Q: The target is NADH-quinone oxidoreductase subunit E from Alphaproteobacteria.

Target sequence: MDAPEGEPDDLKLIKGVGPKLEQTLNALGVWHYAQIASWSEAEVAWVDANLKGFRGRVSRDGWVEQARKLAAGEETEFSKRASKTGMYDK

Starting nanobody, numbered sequentially along the chain: QVQLQESGGGLVQAGDSLRLSCAASGRTSSTNVMGWFRQAPGKEREFVAGIILILGHRHYADFVKGRFTISRDNVKNTVYLQMNSLKPEDTAVYYCAAKEEPIDMEDESEVDYWGQGTQVTVSS

Predicted structure:
Amino acid sequence: MDAPEGEPDDLKLIKGVGPKLEQTLNALGVWHYAQIASWSEAEVAWVDANLKGFRGRVSRDGWVEQARKLAAGEETEFSKRASKTGMYDK
Amino acid sequence: QVQLQESGGGLVQAGDSLRLSCAASGRTSSTNVMGWFRQAPGKEREFVAGIILILGHRHYADFVKGRFTISRDNVKNTVYLQMNSLKPEDTAVYYCAAKEEPIDMEDESEVDYWGQGTQVTVSS
Repeated sequence: MDAPEGEPDDLKLIKGVGPKLEQTLNALGVWHYAQIASWSEAEVAWVDANLKGFRGRVSRDGWVEQARKLAAGEETEFSKRASKTGMYDK
Repeated sequence: QVQLQESGGGLVQAGDSLRLSCAASGRTSSTNVMGWFRQAPGKEREFVAGIILILGHRHYADFVKGRFTISRDNVKNTVYLQMNSLKPEDTAVYYCAAKEEPIDMEDESEVDYWGQGTQVTVSS
């Protein structure tokens, strides 16, 4: 996906995704929680292997499960804390 | 170790459509991106479109403006470029490209394999 469909999601609300990793995901065409939530095991393995500097992060930090919750409009303990503190605000 | 075979070029009138195909063969397992570049006479080769094969994510040069669509058939190891509303300025040799690095699709210097090119000529 070259550009987001509508407003991009704040991928930094996924524990383990900081501003730099969000930029990398956007460059790969990943803008929305629903995209991450839909990844098959093969797609997870591919992303885990191809995030230079961040290899293995999808699986280690459980991004798919977090993204499923966020896509459904649910909060996670991390997203609640990150939103309140402004941890990744620019 | 990867061979790319383009097809579908030709001579058409402005406003017409063409579909280019690029079949990949050989050791394709490490190829993560396929796409298209073009080179008009007297110009540098420029990016047209690319796709990350496993994710299906597509990227287009700005001049495409929705006129071209890249797609893939991973079973056949083939990508397609559907070119609609062709203009004389689209006249060029179109090259299929393949690369391992999934980021910076537009970067010609990172392309690992090139096809021979197929001529597209759009007359006014």

A: The structures and binding effects here are all predictions, and none of these binders has been made or assayed.

Q: What does Ile54Pro do in the binder's CDR2?

A: The starting design has no reliable placement on the target, so Ile54 has no assignable contacts. The mutant is a poorer predicted binder. Its placement is also uncertain, leaving no contacts to explain the result. The starting design remains the baseline.

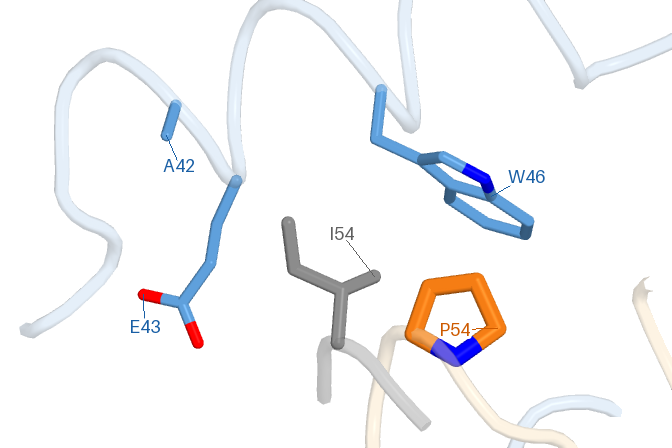
Binder change Ile54Pro, with the old side chain in gray, the new one in orange, and target Ala42, Glu43 and Trp46 in blue. These views use one predicted model apiece and draw its polar contacts as dashes; the description keeps to bonds found in a majority of the models.

Q: What about Asn32His + Leu55Pro?

A: Neither Asn32 in CDR1 nor Leu55 in CDR2 has defined partners in the baseline. The pair is disfavored by the calculation. No clear binding mode emerges, and the two effects cannot be separated.

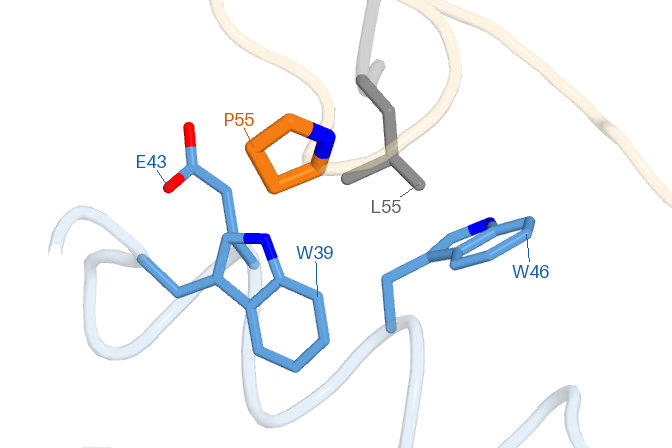
Binder change Leu55Pro with target Trp39, Glu43 and Trp46.

Q: How does Ile52Leu fare?

A: Ile52, in CDR2, likewise has no assignable contacts. The change is predicted to be beneficial and enters the baseline. The nanobody now takes a definite position, with Leu52 against target Leu28 and Trp46, both in helices. Leucine is the same size as isoleucine but branches farther from the backbone, so the gain probably comes from a better shape for this hydrophobic patch.

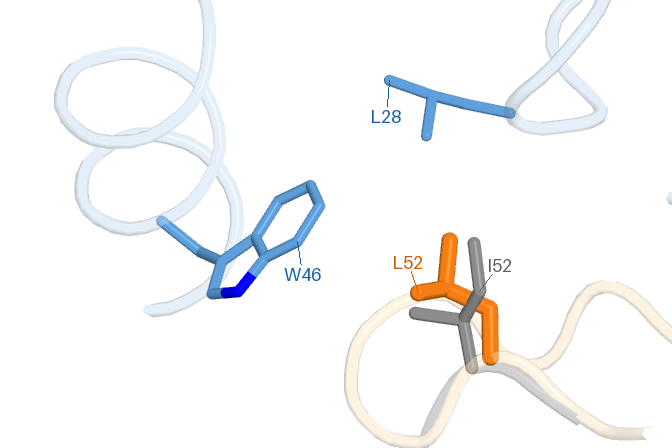
Binder change Ile52Leu with target Leu28 and Trp46.

Q: And Ile54Val?

A: In the new baseline, Ile54 rests against target Trp46. The mutant is a better predicted binder, so valine is carried forward. It keeps the Trp46 contact and also touches target Glu43. Being one carbon smaller, it may let the loop settle closer to that helix without the backbone restriction that proline imposes.

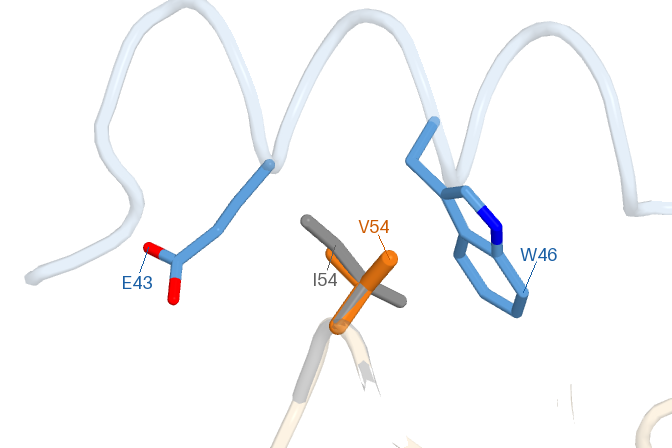
Binder change Ile54Val with target Glu43 and Trp46.

Q: What happens with Ile103Thr in CDR3?

A: Ile103 lies against target Ala27 and Leu28. Replacing it with threonine is predicted to be deleterious. Thr103 makes no lasting contact, and the binder's neighboring Pro102 loses its contact with target Leu28. A smaller, polar side chain seems to cover this nonpolar surface poorly.

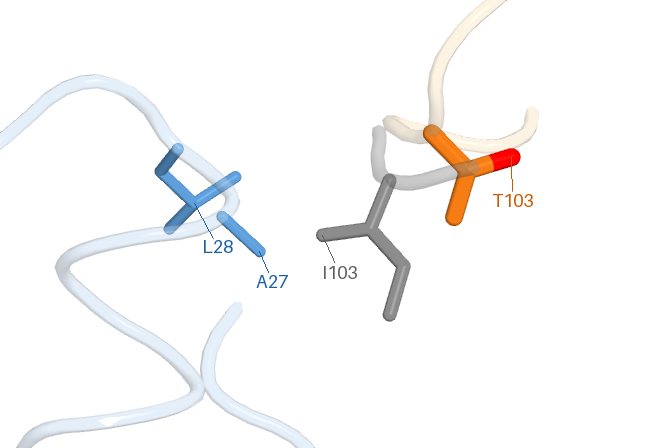
Binder change Ile103Thr with target Ala27 and Leu28.

Q: What does Asn32His do by itself?

A: Asn32 both touches and hydrogen-bonds to target Trp46. The calculation strongly disfavors this mutant, and the nanobody no longer has a dependable position. Histidine can form hydrogen bonds too, but its bulkier ring probably cannot reproduce the geometry of the small amide.

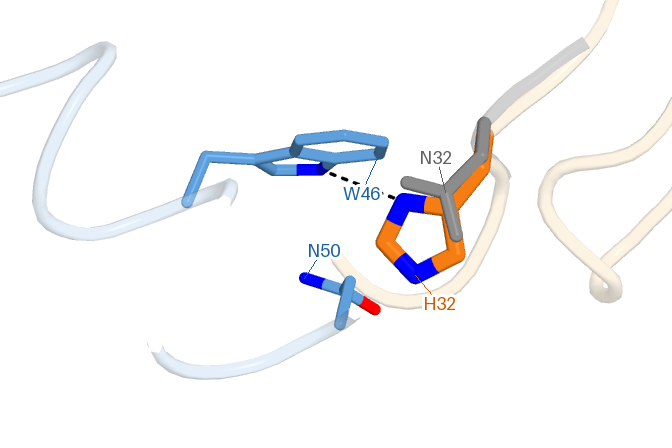
Binder change Asn32His with target Trp46 and Asn50.

Q: How about Pro102Ile?

A: Pro102, in CDR3, contacts target Leu28 and Trp46. The mutant is a far poorer predicted binder, with no clear binding mode. Isoleucine is also hydrophobic, so what is lost may be proline's compact shape or its restraint on the loop backbone.

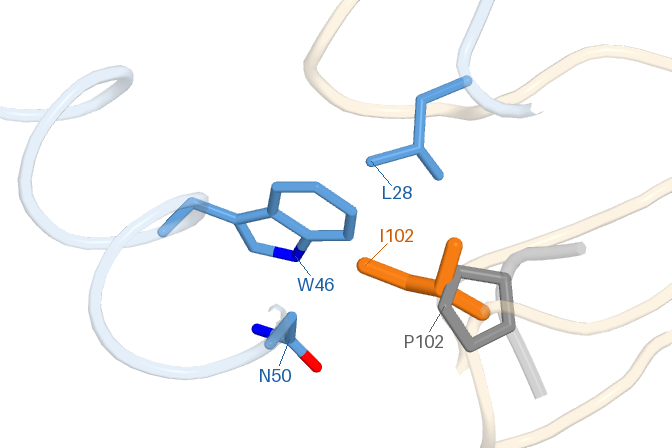
Binder change Pro102Ile, overlaid on the earlier design's pose, with target Leu28, Trp46 and Asn50.

Q: What is the prediction for Leu52Tyr?

A: Leu52 meets target Leu28 and Trp46 from CDR2. Tyrosine is predicted to be highly deleterious, and the arrangement of the complex becomes uncertain. Its large ring and hydroxyl may not fit here. Since isoleucine also does worse than leucine, this position appears sensitive to exact shape.

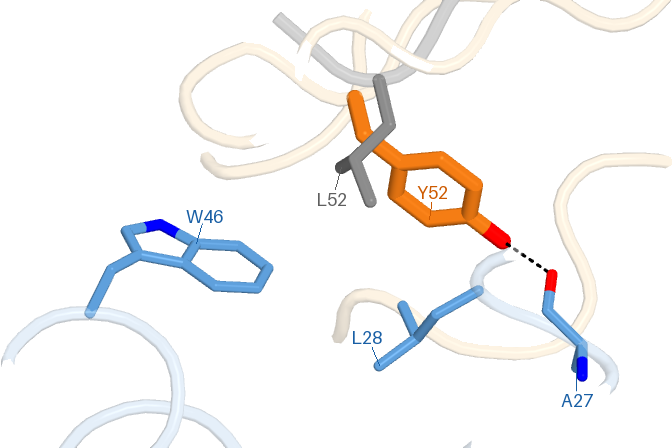
Binder change Leu52Tyr with target Ala27, Leu28 and Trp46.

Q: And for Arg58Thr?

A: Arg58, in CDR2, only grazes target Asp2. The change is strongly disfavored by the calculation, which can no longer place the binder reliably. That faint contact does not explain so large an effect. Arginine might support the loop or complement the target's acidic residues from a distance.

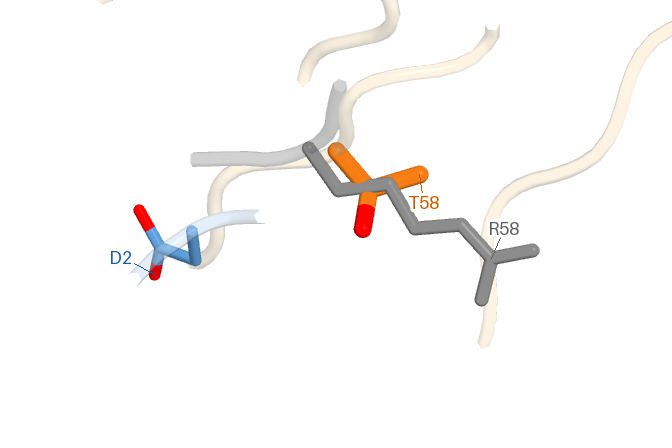
Binder change Arg58Thr with target Asp2.

Q: What does Pro102Met do?

A: The baseline still has Pro102 against target Leu28 and Trp46. Methionine gives a much poorer predicted binder, without a settled position on the target. A flexible hydrophobic side chain thus shares the fate of a branched one, strengthening the inference that the proline ring itself matters.

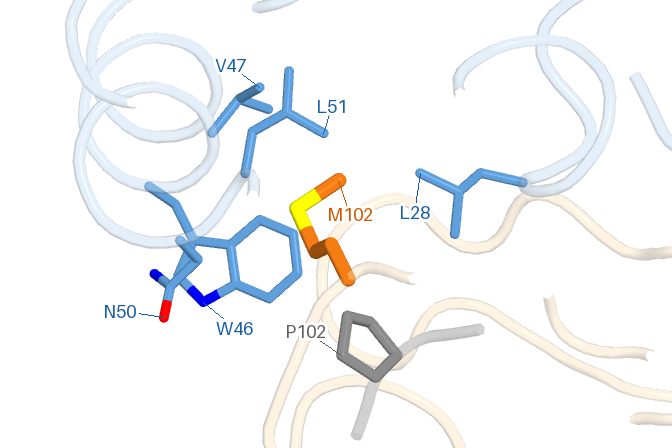
Binder change Pro102Met with target Leu28, Trp46, Val47, Asn50 and Leu51.

Q: How does His57Tyr fare?

A: His57, in CDR2, touches target Asp2, Leu28 and Gly29. This mutant is favored by the calculation and becomes the baseline. Tyr57 lies against target Gly29 and Val30 and hydrogen-bonds to Trp39, all loop residues. Elsewhere, binder Asn32 gains a hydrogen bond to target Asn50, and binder His59 now touches target Asp2. The longer side chain probably reaches a new polar partner while its ring covers the loop, helping seat the rest of the interface.

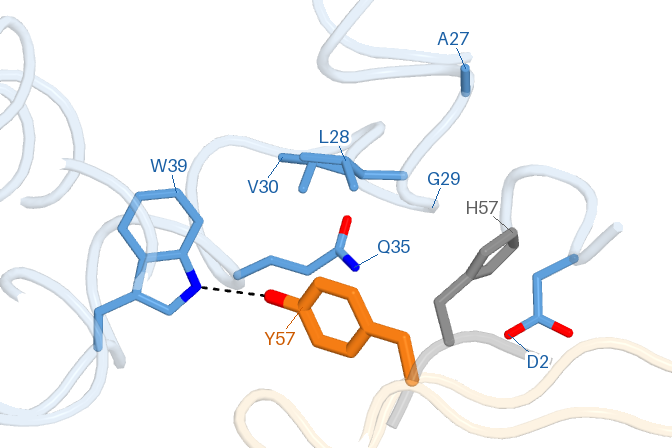
Binder change His57Tyr with target residues including Asp2, Leu28, Gly29, Val30 and Trp39.

Q: What about Leu55Arg?

A: Leu55 sits among target Trp39, Glu43, Trp46 and Val47. Arginine is predicted to be severely deleterious, and no dependable complex remains. Although Glu43 offers an opposite charge, the site is mostly nonpolar, and burying a long, charged side chain there is probably costly.

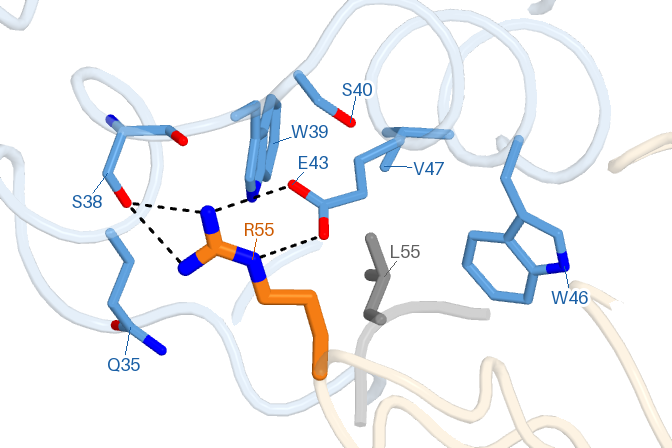
Binder change Leu55Arg with target residues including Trp39, Glu43, Trp46 and Val47.

Q: And Asn32Val?

A: Asn32 now hydrogen-bonds to target Trp46 and Asn50 while resting against the tryptophan. The mutant is a poorer predicted binder. Val32 still touches Trp46, but its side chain can form neither hydrogen bond. Together with the histidine result, this suggests that the position needs both compactness and well-placed polar atoms.

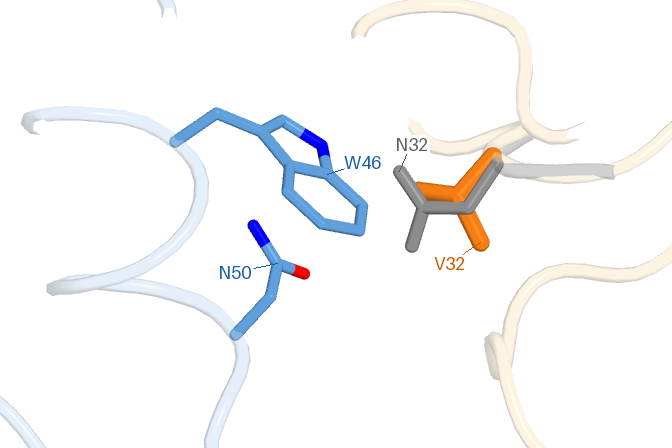
Binder change Asn32Val with target Trp46 and Asn50.

Q: What happens with His59Glu + Glu101Tyr?

A: His59 in CDR2 touches target Asp2, and Glu101 in CDR3 forms a salt bridge with target Lys52. The calculation heavily disfavors the pair. Glu59 still touches Asp2, bringing two negative charges together, while Tyr101 has no stable partner. Binder Asn32 also loses its hydrogen bond to target Asn50. Repulsion and the missing salt bridge are both plausible causes, but their shares are unknown.

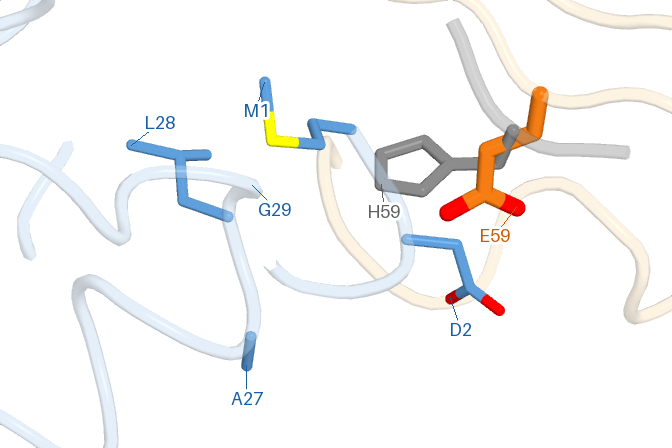
Binder change His59Glu with target Met1, Asp2, Ala27, Leu28 and Gly29.

Q: What is the prediction for Tyr57Phe?

A: Tyr57 covers target Gly29 and Val30 and hydrogen-bonds to Trp39. Phenylalanine makes a far poorer predicted binder, whose placement is unresolved. Only the hydroxyl is removed, which points to the Trp39 bond. Earlier baselines hold their position with histidine and without that bond, however, so a wholly nonpolar ring may also be ill suited here.

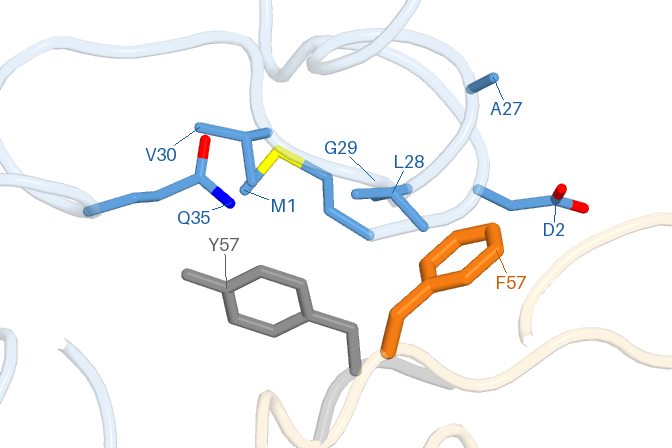
Binder change Tyr57Phe with target residues including Gly29, Val30 and Gln35.

Q: How about Asn32Asp + Glu106Asp?

A: Asn32 has its hydrogen bonds to target Trp46 and Asn50, while Glu106 in CDR3 has no persistent contact. Together the changes are predicted to be strongly deleterious. Asp32 still touches and hydrogen-bonds to Trp46 but loses the Asn50 bond, and Asp106 finds no target partner. Binder Glu101 loses its salt bridge to target Lys52, and binder Ile103 leaves target Ala27 and Leu28. A new charge at position 32 might disturb the acidic CDR3, though neither change is seen alone.

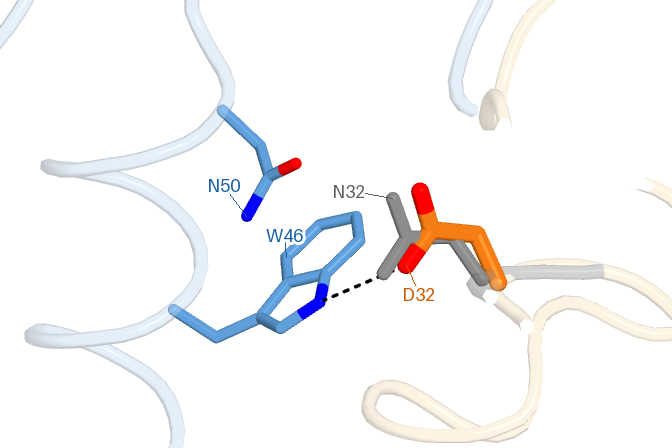
Binder change Asn32Asp with target Trp46 and Asn50.

Q: What does Ile103Leu + Glu106Asp do?

A: Ile103 contacts target Ala27 and Leu28, and Glu106 has no regular partner on the target. The pair is favored by the calculation, and both changes are kept. Leu103 touches the same two residues, while Asp106 makes no lasting contact. Leucine may fit that surface more comfortably while keeping the hydrophobic bulk that threonine lacks. Still, these contacts do not explain the gain, and neither change can take sole credit.

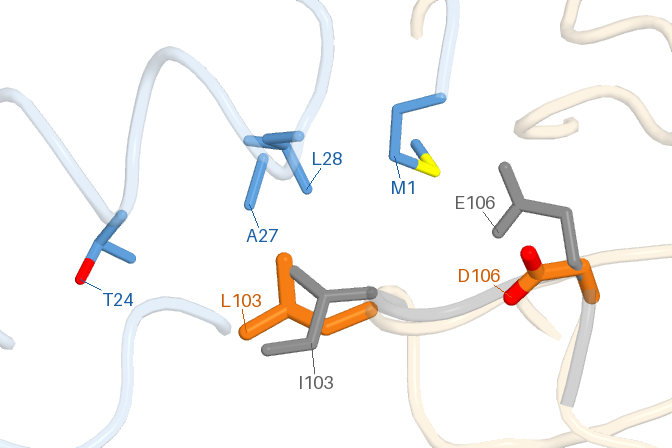
Binder changes Ile103Leu + Glu106Asp with target Met1, Thr24, Ala27 and Leu28.

Q: Which design is best overall?

A: The one carrying Ile52Leu + Ile54Val + His57Tyr + Ile103Leu + Glu106Asp. It is a far better predicted binder than the starting nanobody, and its interface is modelled with confidence.

Its sequence: QVQLQESGGGLVQAGDSLRLSCAASGRTSSTNVMGWFRQAPGKEREFVAGILLVLGYRHYADFVKGRFTISRDNVKNTVYLQMNSLKPEDTAVYYCAAKEEPLDMDDESEVDYWGQGTQVTVSS

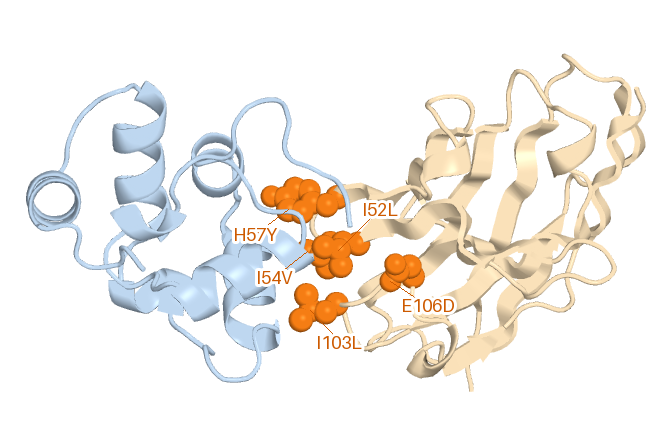
The whole final complex, with the target in pale blue, the binder in pale orange, and side chains that differ from the start as orange spheres.

Q: What does this target want from a binder?

A: The predictions favor closely fitting nonpolar side chains around target Leu28 and Trp46. In the binder's CDR2, that means Leu52 against target Leu28, the small Val54 against Glu43 and Trp46, and Leu55 among Trp39, Glu43, Trp46 and Val47. CDR3 adds the rigid Pro102 against target Leu28 and Trp46, and Leu103 over Ala27 and Leu28.

They also favor specific polar partners around that patch. Binder Asn32 offers a neutral amide to target Trp46 and Asn50, binder Tyr57 a hydroxyl to target Trp39, and binder Glu101 a negative charge to target Lys52. At the target's N-terminal end, binder His59 touches Met1 and Asp2 and hydrogen-bonds to the Met1 backbone, while the backbone of binder framework residue Tyr60 hydrogen-bonds to Asp2.

On the binder, the calculation disfavors tyrosine at 52, proline at 54, arginine at 55, phenylalanine at 57 and threonine at 103, as well as the replacements tried for Asn32 and Pro102. An acidic residue beside target Asp2 also looks unfavorable, though that evidence comes from a double change. Finally, the predictions favor keeping binder Arg58, even though its direct contact with the target is minimal.